# Designing a nanobody against a haloacid dehalogenase

Our target is a haloacid dehalogenase from Alkalispirochaeta.

Target sequence: MRGAVAIFDIDSTIMDTAPRNFRILREVAREYPVIAPAVEQLSVGDMGWNILDALETRMALPESLTRDISRFWSERFFTNHYALEDAPYQGVAEILWWIQREGGLLVYLTGRDEPGMAEGTRESFLRANLPAGEGTRFILKPDFETPDLVFKRRALEDIACLGTVWIAVENEPVNANLFARTFPDARVLLIDTITSPNPEIPDPEVIRFCRYGPD

Starting nanobody, numbered sequentially along the chain: QVQLVESGGGLVQPGGSLRLSCAASGFTVSSYVMGWFRQDPGKEREFVAALSAEGDRTAYADSVKGRFTISRDNAKNTLYLQMNNPKPEDTAVYYCARLFGPRFTLSGSWYIYWGQGTQVTVSS

A model of the two together, with the target as the first chain:
């Protein structure tokens, strides 16, 4: 695999963010006891893209409470400390180490922002025994405000200079489509995990899968 | 029920002006980050402009800076996009959107409520 580049997104591709969201949900229930009975009925497996969707399956939320919960969430979700709650999806570590053993370059291309999450991201990989040293590159957004798609498009130009991209893995169709259009000879895989609302339709050449499995 | 309804689209001449409106219901527009996005057929939606909840921060795509202005009228619970000196490449469906959380971002995946869109066509 010398000169070969593999691109992986992090959130909902390598790292399951459900534990992070569930911790935040339990913490906000202590701050706003009115939601505690509803939160007690929920588990980490009930977490989707945002914590309000899960909560609304158990109770109606006034707009002011929704706003307060969203603020509490955003103050915590995009931070080094809470990134440590993430757990890798089953089977992904084996794939990442296999790529490393074969001499491939792992590029972790993420919409996480450098100031808010770079240290926690690297620490979470180390704690989870994922490749994070030699033969890896972490490419994070320079600031929180930059649009993800603009950032990833620009980053793909730089990544192309590192070698031949043979595989790219994403959970968001819009990003998978970008990768497929940028690297037509690469295999672009779309994992069926947690996706933002109103997703684009994957291009026909994008390969869908449900979980990392035995190959 | 969160709803966003865009209006004010139509045909405009290059160098003219047009103002898009987004009537919001089910929430207070000044409590959230609001944005405008646009999409050509067969392409991804692209960021155009955003306004912070406090109203003190704005951001624009490089392609529209100096020509487009985002604003709002809190009394009418309405967001605006003033389009001055439009160009043929500004032809698109324009969408109003509300951010999920309060933290200012231009990434479209964090905008979870969207309107149905309004067509803007800039004649050549």
């Amino acid at each position: 695999m010398r000169g070969a580049v593999a691109i992986f997104d992090i959130d909902s591709t390598i790292m399951d963010t459900a534990p992070r969201n569930f911790r935040i949900l339990r913490e906000v229930a202590r701050e706003y006891p009115v939601i505690a009975p509803a939160v007690e009925q929920l588990s980490v497996g009930d977490m989707g893209w945002n914590i309000l969707d899960a909560l609304e399956t158990r109770m109606a939320l006034p707009e002011s409470l929704t706003r307060d919960i969203s603020r509490f969430w955003s103050e915590r979700f995009f931070t080094n400390h809470y990134a440590l709650e993430d757990a890798p999806y089953q089977g992904v570590a084996e794939i990442l180490w296999w790529i490393q053993r074969e001499g491939g370059l792992l590029v972790y291309l993420t919409g996480r922002d450098e100031p808010g999450m770079a240290e926690g991201t690297r620490e979470s990989f180390l704690r989870a025994n994922l490749p994070a040293g030699e033969g890896t590159r972490f490419i994070l957004k320079p600031d929180f405000e930059t649009p993800d798609l603009v950032f990833k498009r620009r980053a793909l130009e730089d990544i192309a200079c590192l070698g031949t991209v043979w595989i790219a893995v994403e959970n968001e169709p819009v990003n998978a489509n970008l990768f497929a259009r940028t690297f037509p000879d690469a295999r672009v895989l779309l994992i069926d995990t947690i996706t933002s609302p109103n997703p684009e339709i994957p291009d026909p050449e994008v390969i869908r899968f449900c979980r990392y499995g035995p190959d | 029920q969160v709803q966003l309804v865009e209006s004010g689209g139509g045909l405009v001449q290059p160098g003219g002006s047009l103002r898009l409106s987004c009537a919001a219901s089910g929430f207070t527009v000044s409590s959230y980050v609001m944005g405008w996005f646009r999409q050509d057929p067969g392409k991804e939606r692209e960021f155009v402009a955003a306004l912070s909840a406090e109203g003190d921060r704005t951001a624009y795509a490089d392609s529209v800076k100096g020509r487009f202005t985002i604003s709002r009228d809190n009394a009418k619970n309405t967001l605006y996009l003033q389009m001055n000196n439009p160009k043929p490449e500004d032809t698109a469906v324009y969408y109003c959107a509300r951010l999920f959380g309060p933290r200012f971002t231009l990434s479209g995946s964090w905008y979870i409520y969207w309107g149905q869109g309004t067509q803007v066509t800039v004649s050549s």

Every structure and binding outcome here is a computed prediction, and none comes from an assay.

## 1. Gly101 to Val

We begin in the nanobody's CDR3 loop with Gly101 to Val, and the candidate is predicted to bind far better than the starting design. Glycine only grazes the target's Ser70, whereas valine packs against the target's Trp73, Phe78 and Phe144. A branched hydrocarbon suits these aromatic rings, and filling the space beside them probably explains the gain. We keep Val101.

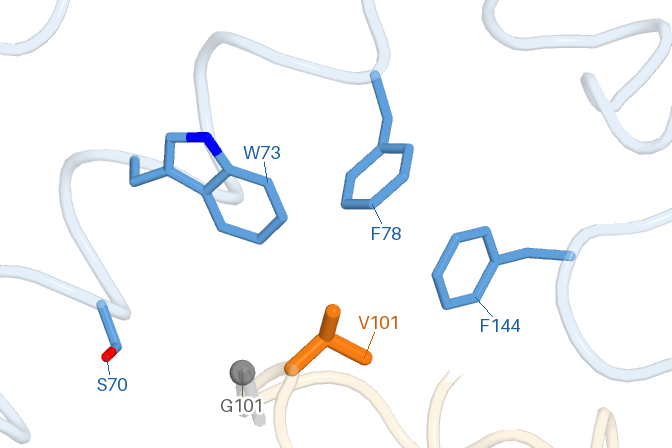
Gly101 to Val, with the old side chain in gray, the new one in orange, and the target's Ser70, Trp73, Phe78 and Phe144 in blue. Here and below, any dashes link polar atoms that lie close in one sampled model; a bond that most other predictions lack is treated as absent in the text.

## 2. Pro102 to Gly and Thr105 to Ser

Staying in CDR3, we pair Pro102 to Gly with Thr105 to Ser, and the modelled interface deteriorates. Proline packs against the target's helix at Ser70, Arg71 and Ser74; glycine offers only a backbone hydrogen bond to Ser74. Serine at 105 still touches the target's Phe144 but loses threonine's hydrogen bond to its backbone. Both substitutions remove carbon and may loosen the loop, so we cannot say which is responsible. Neither is kept.

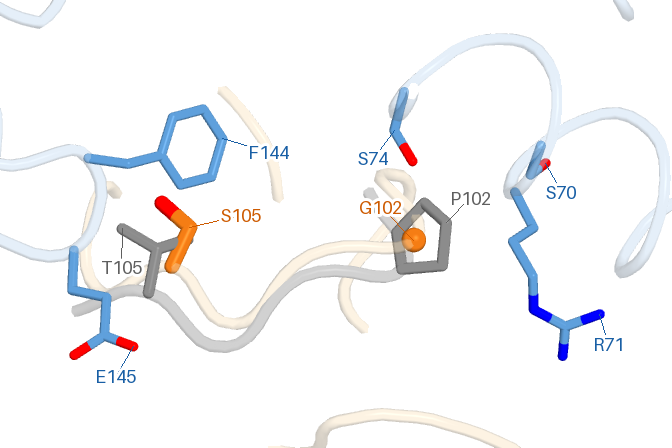
Pro102 to Gly and Thr105 to Ser, with the target's Ser70, Arg71, Ser74, Phe144 and Glu145.

## 3. Ser31 to Asp

Over in CDR1, Ser31 to Asp is disfavored by the calculation. Serine rests against the target's Arg67, and aspartate turns that contact into a salt bridge, which sounds attractive. But the nanobody's Thr28 loses a backbone hydrogen bond to the target's Glu63, and its Ser109 loses a hydrogen bond to the target's Asp148. Perhaps the bridge cannot repay those losses and the cost of pulling a charge from water. Ser31 stays.

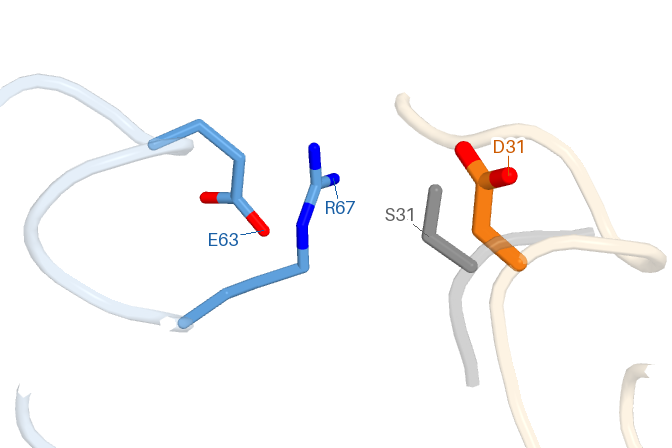
Ser31 to Asp, near the target's Glu63 and Arg67.

## 4. Arg57 to Lys

What about Arg57 to Lys, in CDR2? The prediction is essentially unchanged. Both side chains are long and positive, and both form a salt bridge with the target's Glu145, so either seems able to do the job. The best design so far retains its arginine.

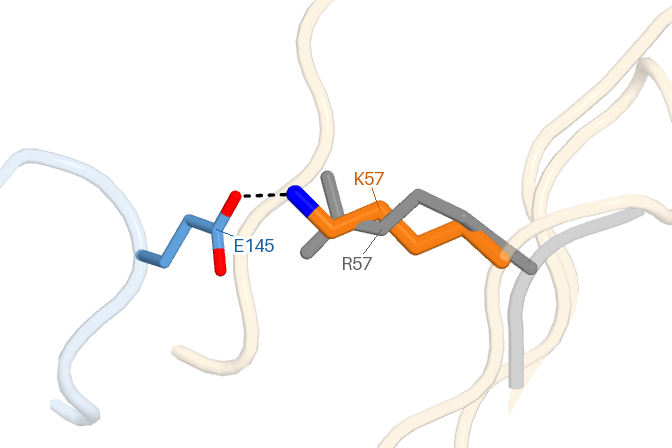
Arg57 to Lys, beside the target's Glu145.

## 5. Pro102 to Ala and Gly108 to Glu

Back in CDR3, we combine Pro102 to Ala with Gly108 to Glu, and this candidate comes out ahead in the prediction. Alanine keeps the packing on the target's Arg71, and its backbone hydrogen-bonds to the target's Ser74. Gly108 has no stable contact, whereas glutamate lies against the target's Asp148 and Leu149 and hydrogen-bonds to their backbone, although the nanobody's Ser107 loses some packing nearby. Either substitution could be helping, and we carry both forward.

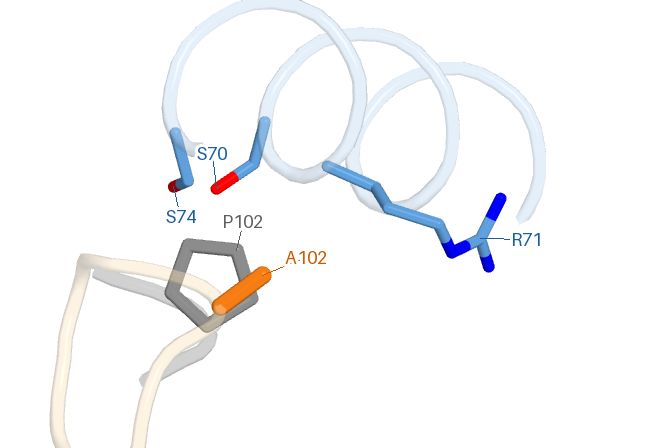
Pro102 to Ala, with the target's Ser70, Arg71 and Ser74.

## 6. Leu99 to Ser and Ile112 to Thr

With Leu99 to Ser and Ile112 to Thr, both in CDR3, the nanobody is predicted to bind worse. Position 99 makes no steady contact with the target in either form, and threonine at 112 touches the target's Trp49 and Pro197 just as isoleucine does. Elsewhere, the nanobody's Thr105 and Glu108 lose hydrogen bonds to the target's backbone, while its Ser107 gains one. Making both hydrophobic side chains smaller and polar may shift the loop. We set this pair aside.

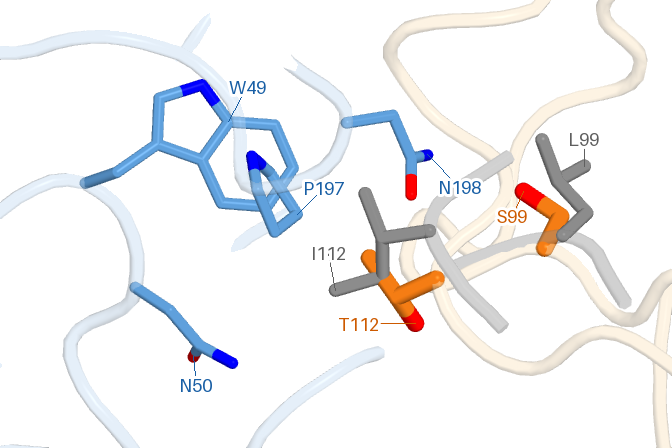
Ile112 to Thr and Leu99 to Ser, with the target's Trp49, Asn50, Pro197 and Asn198.

## 7. Ser107 to Arg

Next comes Ser107 to Arg in CDR3, which the calculation strongly disfavors. Serine hydrogen-bonds to the target's Asp148, so you might expect arginine to make a salt bridge there. Instead, the candidate has no reliable modelled pose. The site may be too tight for so long a side chain, and the target's nearby Lys141 could repel its charge. We stay with serine.

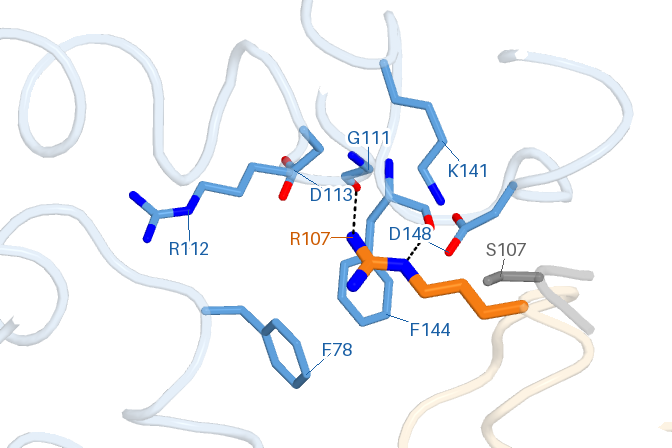
Ser107 to Arg, among target residues including Phe78, Arg112, Lys141, Phe144 and Asp148.

## 8. Ile112 to Thr

Now we take Ile112 to Thr by itself, and it comes out behind the best design so far in the prediction. Threonine again packs on the target's Trp49 and Pro197, and the nanobody's framework Gln39 even gains a hydrogen bond to the target's Glu200. The contacts do not explain the decline, though isoleucine may simply cover those nonpolar rings better. This substitution alone could therefore account for the direction of candidate 6. It is not adopted here.

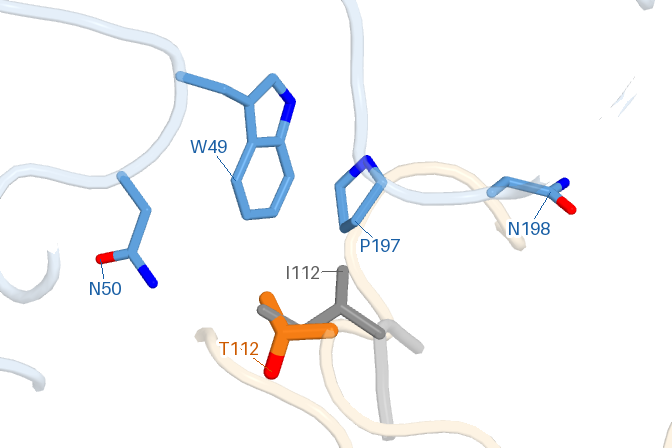
Ile112 to Thr, with the target's Trp49, Asn50, Pro197 and Asn198.

## 9. Arg57 to Gly and Leu106 to Val

When Arg57 to Gly in CDR2 accompanies Leu106 to Val in CDR3, predicted binding is far worse. In the best design so far, Arg57 forms its salt bridge with the target's Glu145, while Leu106 makes a backbone-to-backbone hydrogen bond with that glutamate and packs on it and the target's Pro147. Glycine removes the charge and valine shortens the reach, plausibly weakening the hold on the same target loop. With no dependable pose for the candidate, that remains an inference. We discard both.

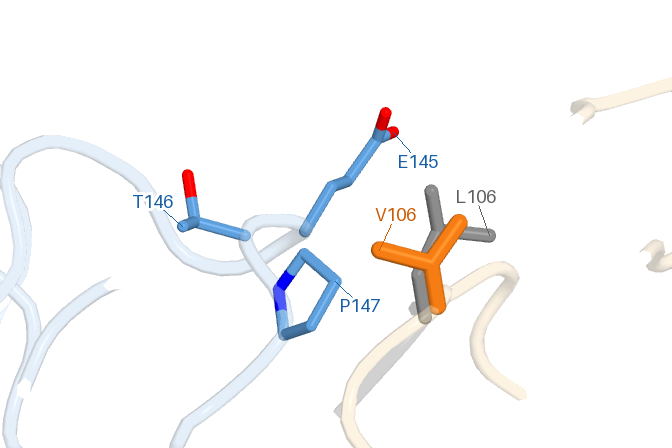
Leu106 to Val, laid onto the earlier design's pose beside the target's Glu145, Thr146 and Pro147.

## 10. Phe104 to Ile and Leu106 to Phe

This candidate carries Phe104 to Ile and Leu106 to Phe in CDR3, and the modelled interface deteriorates sharply. Locally, little changes: position 104 only brushes the target's Phe144 and Glu145 either way, and Phe106 preserves leucine's contacts. Farther off, salt bridges disappear between the nanobody's Arg57 and the target's Glu145, and between its framework Glu44 and the target's Arg181. A bulkier ring at 106 might displace the nanobody, or Phe104 might support the loop's shape. Neither substitution goes forward.

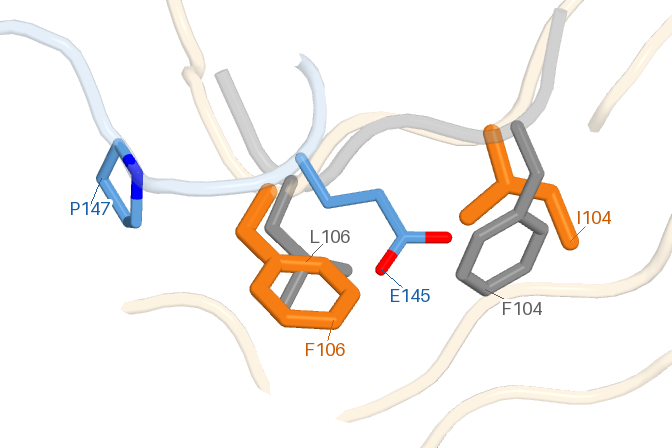
Leu106 to Phe and Phe104 to Ile, with the target's Glu145 and Pro147.

## 11. Ser107 to Thr and Ile112 to Thr

Here we put Ser107 to Thr together with Ile112 to Thr, and the calculation favors the pair. Serine at 107 hydrogen-bonds only to the target's Asp148. Threonine keeps that bond, packs on Asp148, and adds hydrogen bonds to the target's Lys141 and the backbone of Thr146 and Asp148. Its extra methyl may hold the hydroxyl in a useful orientation.

Meanwhile, Thr112 only skims the target, and the nanobody's Glu108 lets go of Asp148. In the framework, Gln39 and Arg45 pick up contacts with the target's Glu200 and Asn198, respectively. Since Ile112 to Thr alone is disfavored on the same background, Thr107 probably supplies the gain. Both enter the best design so far.

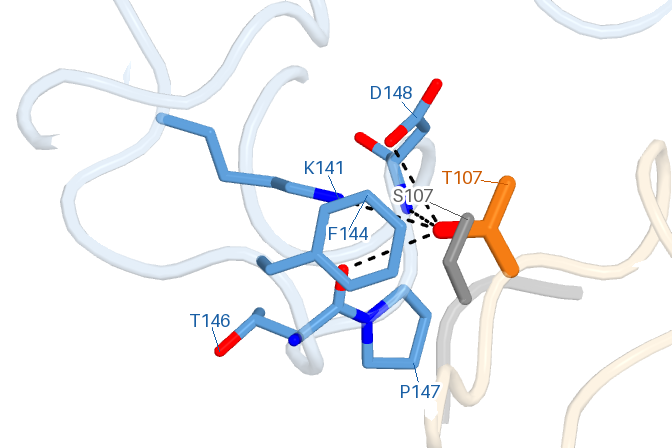
Ser107 to Thr, with the target's Lys141, Phe144, Thr146, Pro147 and Asp148.

## 12. Ser31 to Thr and Phe104 to Arg

Ser31 to Thr in CDR1, combined with Phe104 to Arg in CDR3, falls far behind in the prediction. Going in, Ser31 has only a glancing contact with the target's Arg67, and Phe104 packs on the target's Glu145. Arginine might seem a natural partner for glutamate, yet no convincing pose emerges. Losing the ring is the larger chemical change, but we cannot separate the effects. Both are dropped.

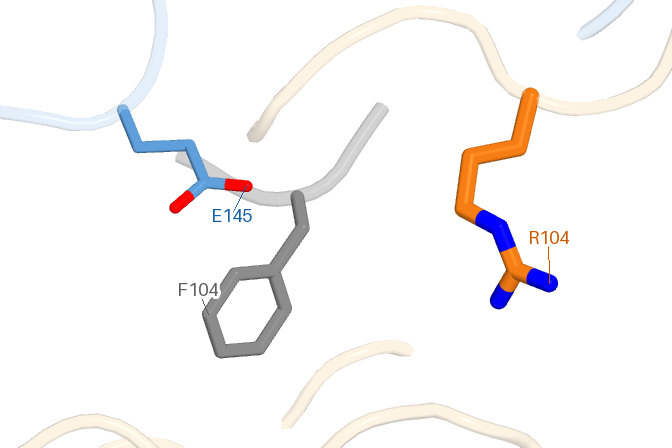
Phe104 to Arg, laid onto the earlier design's pose next to the target's Glu145.

## 13. Arg57 to Leu and Ser109 to Leu

Consider Arg57 to Leu in CDR2 with Ser109 to Leu in CDR3: the candidate is predicted to bind much worse. Leucine at 57 cannot form the salt bridge with the target's Glu145. Ser109 sits against the target's Trp49, hydrogen-bonding to it through its own backbone, and leucine may crowd that spot. The modelled pose is too uncertain to test either idea, and we keep neither substitution.

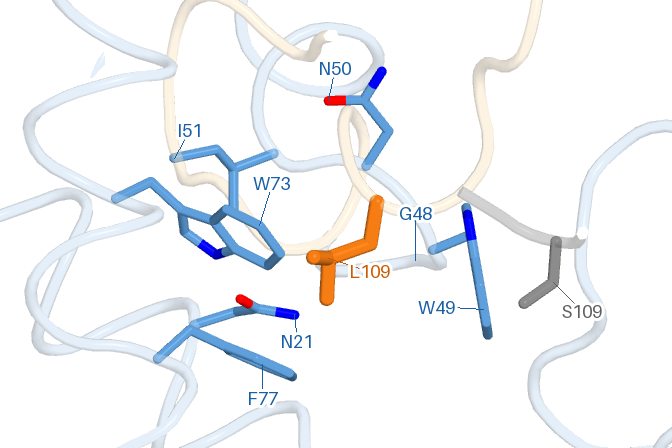
Ser109 to Leu, laid onto the earlier design's pose among target residues including Trp49, Asn50, Trp73 and Phe77.

## 14. Glu108 to Asp

Shortening a CDR3 side chain, Glu108 to Asp leaves predicted binding about level. Glutamate now lies near the like charge of the target's Glu200, while aspartate makes no lasting contact. The nanobody's Arg45, however, loses its salt bridge with Glu200 and its contacts with the target's Asn198. Relieved repulsion may offset those losses, or these contacts may matter little. Glu108 remains.

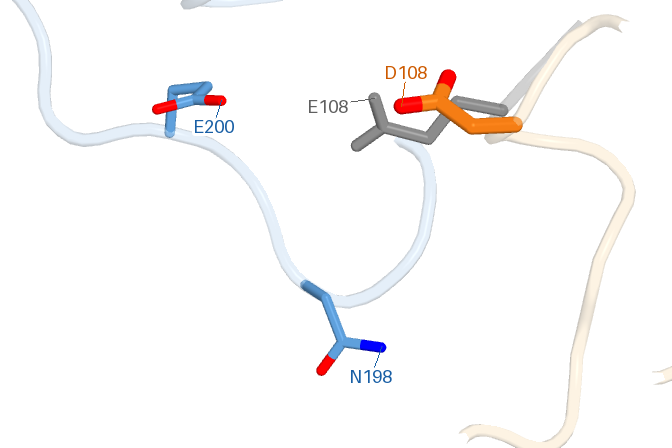
Glu108 to Asp, near the target's Asn198 and Glu200.

## 15. Ala102 to Gly and Phe104 to Leu

We pair Ala102 to Gly with Phe104 to Leu in CDR3, and the modelled interface deteriorates greatly. Glycine keeps the backbone hydrogen bond to the target's Ser74 but loses the packing on Arg71. Leucine, like phenylalanine, packs on the target's Glu145. In the framework, Gln39 loses its bond to the target's Glu200 and Arg45 lets go of the target's Asn198. A looser loop could be the cause, though neither substitution is isolated. We take neither.

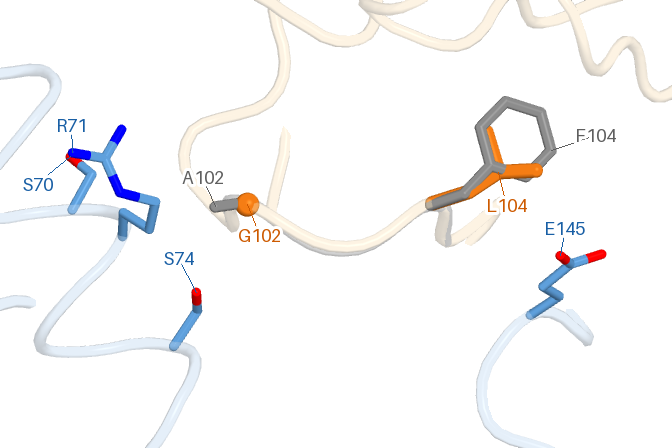
Ala102 to Gly and Phe104 to Leu, with the target's Ser70, Arg71, Ser74 and Glu145.

## What this target wants from a binder

The overall best is candidate 11, which is predicted to bind far better than the start. It carries Gly101 to Val, Pro102 to Ala, Ser107 to Thr, Gly108 to Glu and Ile112 to Thr.

Final nanobody: QVQLVESGGGLVQPGGSLRLSCAASGFTVSSYVMGWFRQDPGKEREFVAALSAEGDRTAYADSVKGRFTISRDNAKNTLYLQMNNPKPEDTAVYYCARLFVARFTLTESWYTYWGQGTQVTVSS

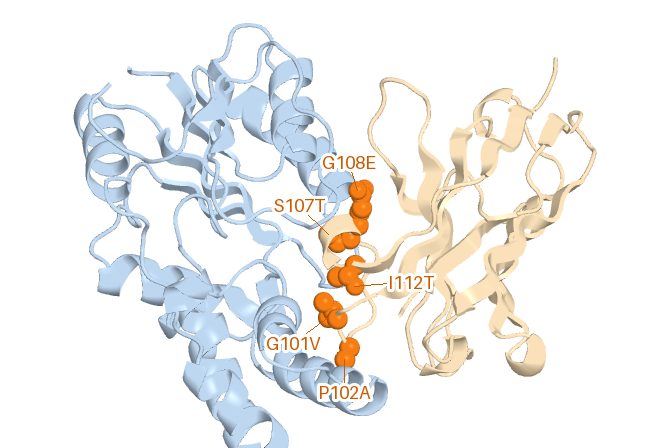
The whole final complex, with the target in pale blue, the nanobody in pale orange, and side chains that differ from the start as orange spheres.

So what do the predictions favor? CDR3 carries most of the interface. It meets the target's aromatic patch of Trp49, Trp73, Phe77, Phe78 and Phe144 with hydrophobic side chains at 100, 101 and 110, and valine at 101 is the clearest single gain. Along the target's loop from Phe144 to Asp148, the favored design uses Thr105, Leu106 and a compact hydroxyl-bearing side chain at 107, preferably threonine.

Around this core, the predictions favor a positive residue, arginine or lysine, at 57 opposite the target's Glu145. The nanobody's Glu44 pairs with the target's Arg153 and Arg181, and its Arg98 with the target's Glu63, though neither position is varied. Position 108 accepts either acidic residue.

The calculation disfavors arginine at 107, aspartate at 31, and threonine at 112 on its own. Every candidate that replaces Phe104 or Leu106, removes the charge at 57, or puts glycine at 102 also falls behind, although each includes a second substitution. Above all, the predictions favor side chains that fit closely, and an opposite charge nearby is not enough to make a substitution pay.